Substitutions in a minibinder against a polymerase nucleotidyl transferase domain-containing protein

The target is a polymerase nucleotidyl transferase domain-containing protein: MGIKLGLKEKRKEILEAELKRIKNQFPALDVQKVILFGSLATGKVGKSSDLDLIIIKRSDKKFLDRMDEFYEKLNPKVSLDIMVYTPEEFERMRQTNPFIKRVIREGKILYEAK

The starting minibinder is: PAEELFEGLRESNRDVFDIVVESLRERGFASFDDVVELAKRDPDHSEAEAFFEADPERVPERHRPSARSIFRFVLMAAQ

Modelled complex:
């Protein structure tokens, strides 16, 4: 049983609209960089695909508290998977972590301050 | 935390991460390789999500969206 073309295209449109909405919030949230990865970044969107983001932000908060803050402030309208790292955490992982290297290789920079 | 992504997550979010890791360990998963095998047979993460939701008292309600995201990232990292 194949997936109906309209369901996949509708899912992609929903994700893109939500991405545009939350992208407009990043400057006010003092975010340093956001990387989009996963199915939307690769273009392989299925009917149940999610938004997948890595957010890089300077913060003195514990990891879970950063995550909670962003879920509250972004108020996502679709399934959103995020990780919120400090620049120092991300730079270290960029050098050593196979998953982060794959995200950089296959992802797209959605936002970058400076 | 000064270590790799996985270890940093564990140290920063011990209560949430411990729930995920201990649950995987009860099924015989002890490493990223075991998580990779789970991800191969559970491509939409539905089994992992159902397991995570089966004991909601382990994760305070205010942390549940974040914990769910951490769990999904661990599984995605296993692919």
């Amino acid at each position: 049983m194949g997936i109906k073309l309209g369901l996949k295209e509708k899912r992609k449109e929903i994700l893109e609209a939500e991405l545009k909405r939350i992208k407009n919030q990043f400057p006010a949230l003092d975010v340093q960089k956001v990387i989009l990865f996963g199915s939307l970044a690769t273009g392989k969107v299925g009917k149940s695909s999610d938004l997948d983001l890595i957010i890089i932000k300077r913060s003195d908060k514990k990891f879970l508290d950063r995550m909670d803050e962003f879920y509250e402030k972004l108020n996502p309208k679709v399934s959103l998977d995020i990780m919120v790292y400090t620049p120092e955490e991300f730079e270290r992982m960029r050098q050593t972590n196979p998953f982060i290297k794959r995200v950089i290789r296959e992802g797209k920079i959605l936002y970058e301050a400076k | 935390p000064a270590e790799e992504l996985f270890e940093g997550l564990r140290e920063s979010n011990r209560d949430v991460f411990d729930i995920v890791v201990e649950s995987l360990r009860e099924r015989g998963f002890a490493s990223f390789d075991d998580v990779v095998e789970l991800a191969k047979r559970d491509p939409d993460h539905s089994e992992a999500e159902a397991f995570f939701e089966a004991d909601p008292e382990r994760v305070p309600e205010r942390h549940r969206p974040s914990a769910r995201s951490i769990f999904r990232f661990v599984l995605m990292a296993a692919q």

All structures here are computed rather than measured, so every effect on binding is a prediction.

The first step, L5->K, is predicted to impair binding. Binder L5 lies in a loop and has no steady contact with the target, yet with lysine there the binder cannot be placed reliably. No lost contact explains this, and the starting design remains the parent sequence.

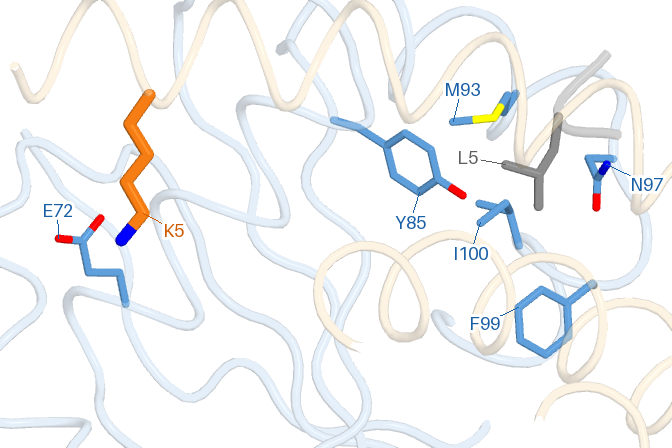
L5->K near target Y85, N97 and F99, with the old side chain gray, the new one orange and target residues blue. Dashes in these pictures mark polar contacts in a single prediction; the text goes by what most predictions agree on, which may be fewer bonds.

At the same position, L5->N is predicted to be tolerated, ranking about level with the parent sequence. The asparagine just grazes target N97. Leucine itself therefore seems dispensable here, but with nothing gained it stays.

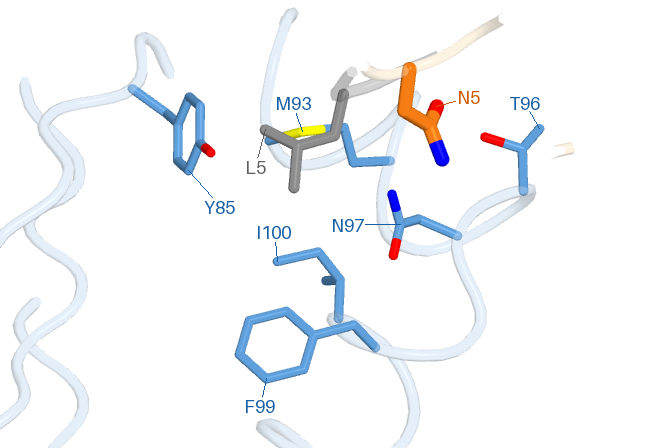
L5->N beside target Y85, N97 and F99.

The combination A2->E/L9->M/F73->L ranks lower and is set aside. Neither of the binder's loop residues A2 and L9 has a steady target contact, whereas its F73, in helix 4, rests against target F37, D81, I82, M83 and F99. The variant's placement is uncertain. Leucine may fill this largely hydrophobic site less well, though its effect is not isolated.

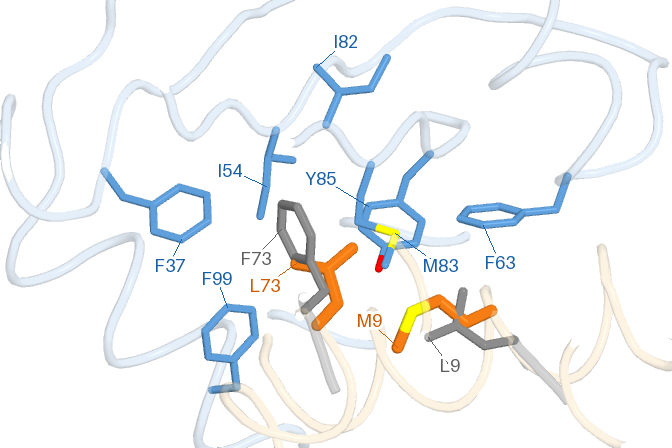
F73->L and L9->M, with target F37, F63, I82, M83 and F99.

Q79->R leaves predicted affinity about the same. Either side chain at the binder's last position only brushes target R102, and the parent sequence keeps its glutamine.

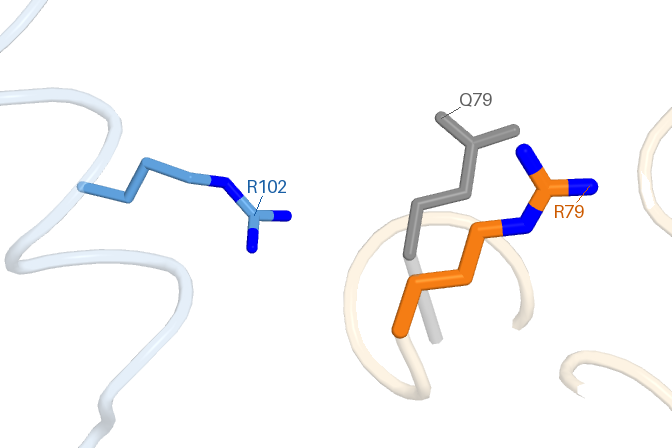
Q79->R next to target R102.

With N13->S/S66->P/R68->P, the binder is predicted to bind much more weakly. In the parent sequence, S66 lies against target M67 and Y71 and hydrogen-bonds to both side chain and backbone of target D68. Binder R68 only skims target S79 and D81, and binder N13 has no steady partner. Proline removes the serine hydroxyl, and two prolines probably distort helix 4, which may be why no clear binding mode emerges. All three substitutions are dropped.

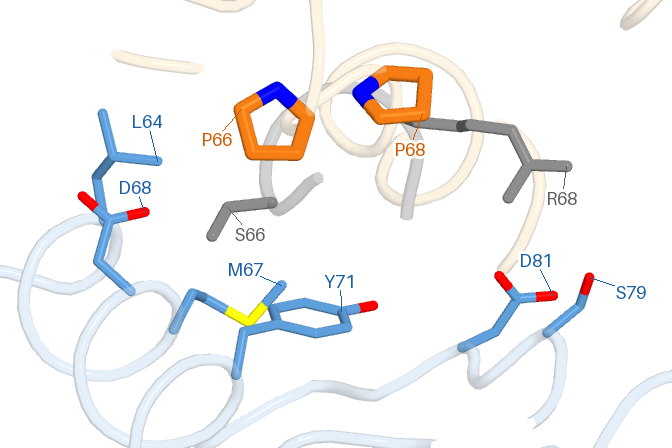
S66->P and R68->P, with target M67, D68, Y71 and D81.

H63->K, in helix 4, is predicted to be damaging. The histidine leans on target L64 and hydrogen-bonds to target D68, while the lysine variant has no dependable placement. Lysine could in principle pair with the aspartate, so the result suggests that the ring's shape and hydrogen-bond geometry matter more than positive charge. Histidine stays.

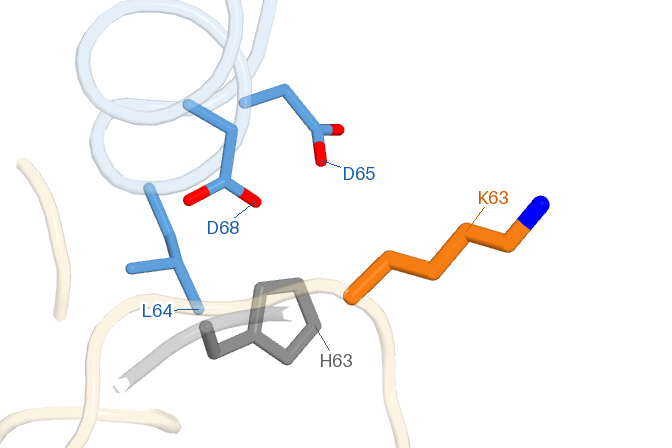
H63->K near target L64, D65 and D68.

Back at the C terminus, Q79->Y ranks lower and is not kept. The glutamine makes only marginal contact with target R102, and arginine is tolerated in its place, so the contacts do not explain why tyrosine leaves the complex poorly defined.

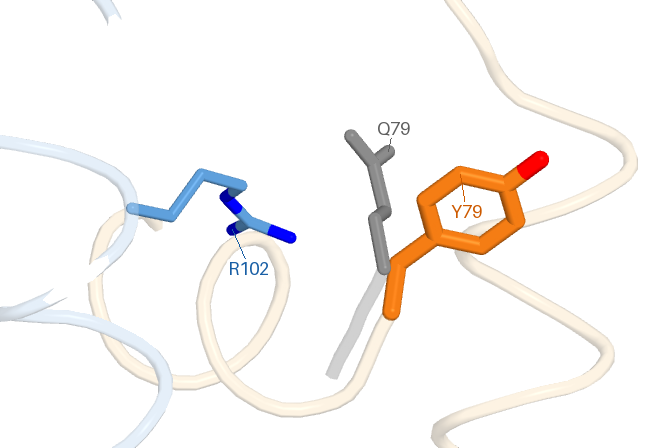
Q79->Y next to target R102.

Predicted affinity is lower for N13->A/R62->K/S69->W. Binder N13 has no steady contact and binder R62 hardly reaches target D68, but binder S69, in helix 4, sits against target Y71 and hydrogen-bonds to it and to the backbone of target I82. The variant cannot be positioned with confidence. Tryptophan is plausibly too bulky for this close polar contact, although the other substitutions may contribute. The parent sequence is unchanged.

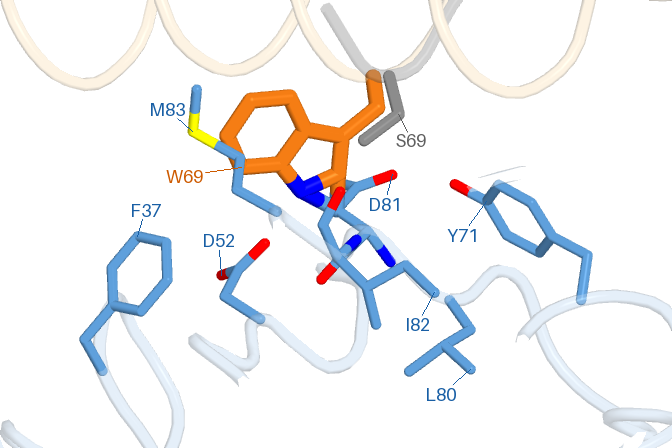
S69->W among target F37, Y71, D81 and I82.

On its own, N13->Q is predicted to impair binding. It lengthens a loop side chain that has no steady target contact, and the binding mode becomes uncertain. The contacts offer no reason, and asparagine is retained.

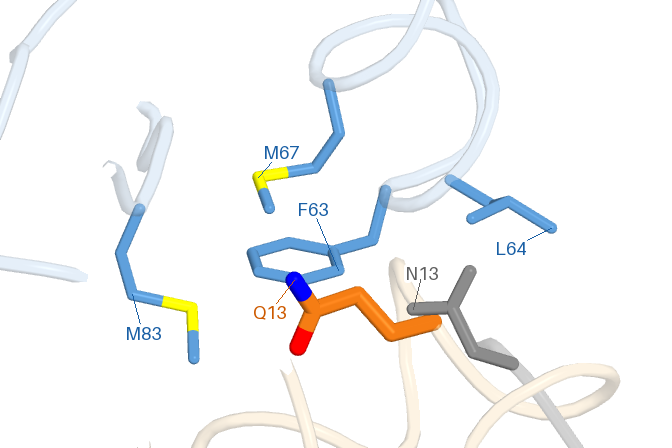
N13->Q near target F63, L64 and M67.

The next step, E7->P, is predicted to improve binding greatly. The glutamate in this binder loop has no steady partner, whereas proline nestles against target F63, Y85 and E89. The binder shifts on the target and neighboring residues join in: its L5 makes a backbone hydrogen bond to target Y85 and meets target F99, and its F6 meets target M83. Proline suits aromatic surfaces and restricts the backbone, so it may both supply contact and hold the loop in a useful shape. Removing a negative charge near target E89 could also help. This variant becomes the parent sequence.

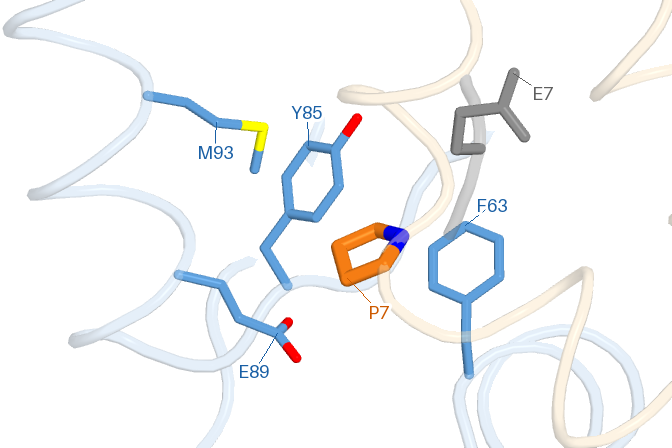
E7->P with target F63, Y85, E89 and M93.

On that background, L9->F/P56->L/I70->M ranks far higher. In the binder loop, L9 touches target F63, and phenylalanine extends the contact to target L64. In helix 4, I70 lies against target M67 and M83, whereas methionine lies against target F63 and L64. Binder position 56, in helix 3, has no steady contact either way. Elsewhere, binder S12 gains a hydrogen bond to the backbone of target F63, and binder N13 to the backbones of target F63 and L64, while packing is lost between binder L5 and target I100 and between binder S66 and target Y71. A closer fit around target F63 and L64 is the likely benefit, but no single substitution can take the credit. All three enter the parent sequence.

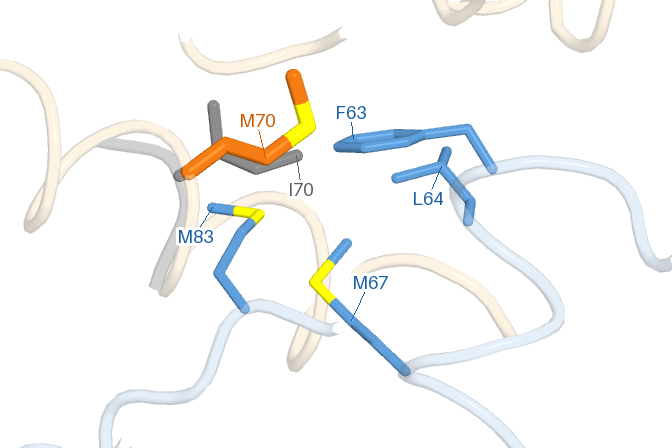
I70->M with target F63, L64, M67 and M83.

G8->R/F9->I/N13->Y is predicted to be severely damaging. All three sit in the binder loop, where G8 grazes target F63, F9 covers target F63 and L64, and N13 hydrogen-bonds to the backbone of both. The variant has no reliable placement. Losing the glycine's flexibility, the phenyl ring or the small amide could each upset this fit, and none of the substitutions is kept.

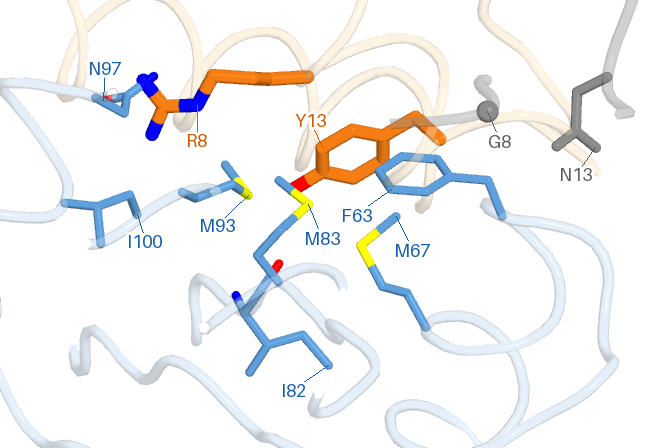
N13->Y and G8->R, with target F63, M67, M83 and M93.

The variant S12->E/M76->E/A77->T is predicted to bind far more weakly and is discarded. In the parent sequence, loop residue S12 touches target K62 and hydrogen-bonds to the backbone of target F63. In helix 4, binder M76 contacts target F37, D52 and F99 and makes a backbone hydrogen bond to target R102, while binder A77 abuts target F99. The new complex is ill defined. Glutamate at 76 would put a charge beside aromatic rings and an aspartate, a probable cost, though one inseparable from the other two changes.

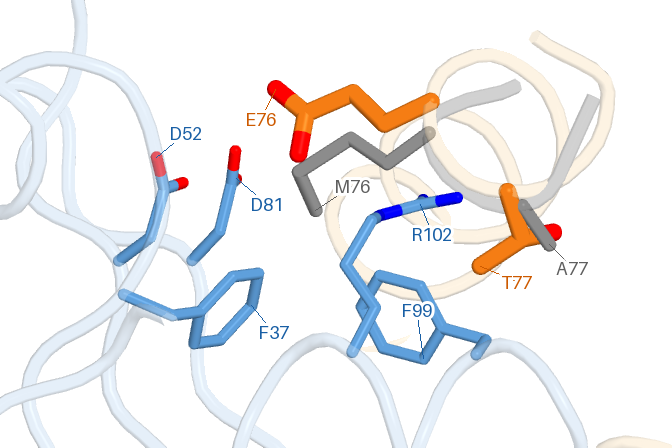
M76->E and A77->T, with target F37, D52, F99 and R102.

R41->E, in helix 2, ranks about the same as the parent sequence. Neither side chain has a steady target contact, which fits the neutral result of reversing the charge. Arginine stays.

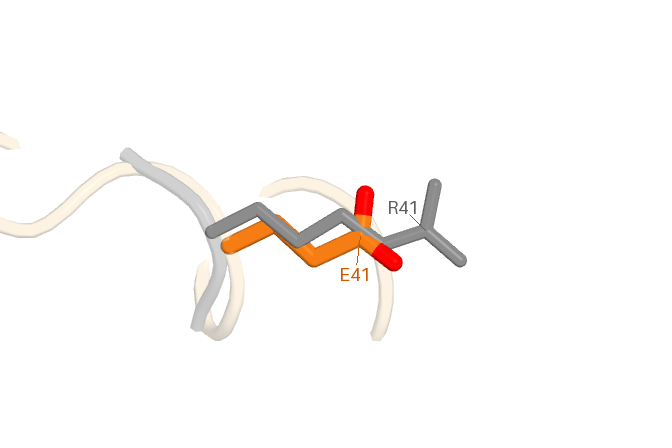
R41->E, with no target residue close enough to draw.

With D55->V, predicted affinity is higher, and the substitution joins the parent sequence. Neither aspartate nor valine at this helix 3 position makes steady contact with the target, so the interface does not explain the gain. An effect on the binder's own fold is possible.

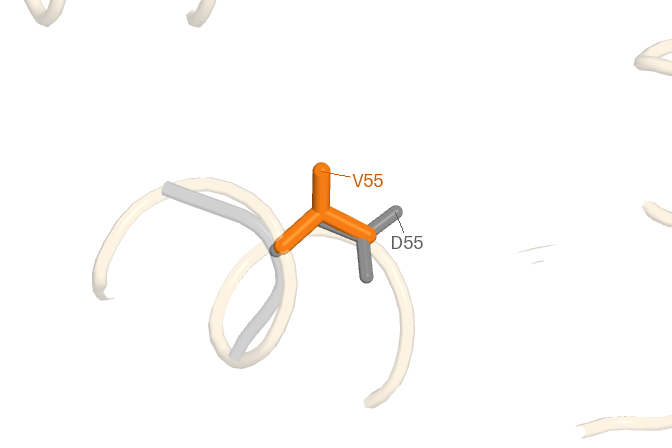
D55->V, with no target residue close enough to draw.

M70->Y is predicted to impair binding. The methionine lies against target F63 and L64, whereas tyrosine contacts target M83 instead. A flexible nonpolar chain seems to reach the first pair better than a rigid phenol does, and methionine is retained.

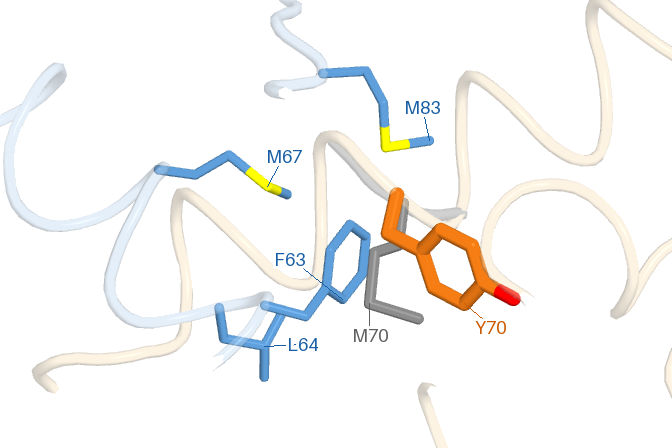
M70->Y with target F63, L64, M67 and M83.

The best design overall carries E7->P/L9->F/D55->V/P56->L/I70->M, has a confidently modeled interface and is predicted to bind far more tightly than the start. Its sequence is: PAEELFPGFRESNRDVFDIVVESLRERGFASFDDVVELAKRDPDHSEAEAFFEAVLERVPERHRPSARSMFRFVLMAAQ

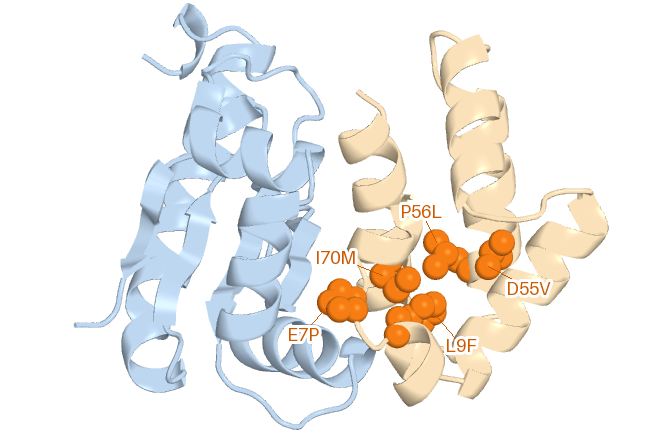
The final complex, with the target pale blue, the binder pale orange and side chains that differ from the start as orange spheres.

For this target, the predictions favor a binder that engages through both its N-terminal loop and helix 4. In the loop, the clearest preference is proline at 7, against target Y85 and E89. The best design also surrounds target F63 and L64 with the hydrophobic binder residues F6, F9, V16 and M70, while its small polar S12 and N13 hydrogen-bond to the target backbone there.

Along helix 4, the favored pattern has binder H63 and S66 hydrogen-bonding to target D68, and a small S69 beside target Y71. Binder R72 forms salt bridges with target D50 and D81, though it is never varied. The binder's nonpolar F73, M76 and A77 together cover the patch around target F37, M83 and F99. Away from the contacts, valine is preferred to aspartate at binder position 55.

The predictions argue against lysine at binder positions 5 and 63, glutamine at 13, and tyrosine at 70 and 79. On the weaker evidence of combined substitutions, they also disfavor prolines within helix 4, bulky side chains at 8, 13 or 69, loss of the aromatic ring at 9 or 73, and acidic residues at 12 or 76.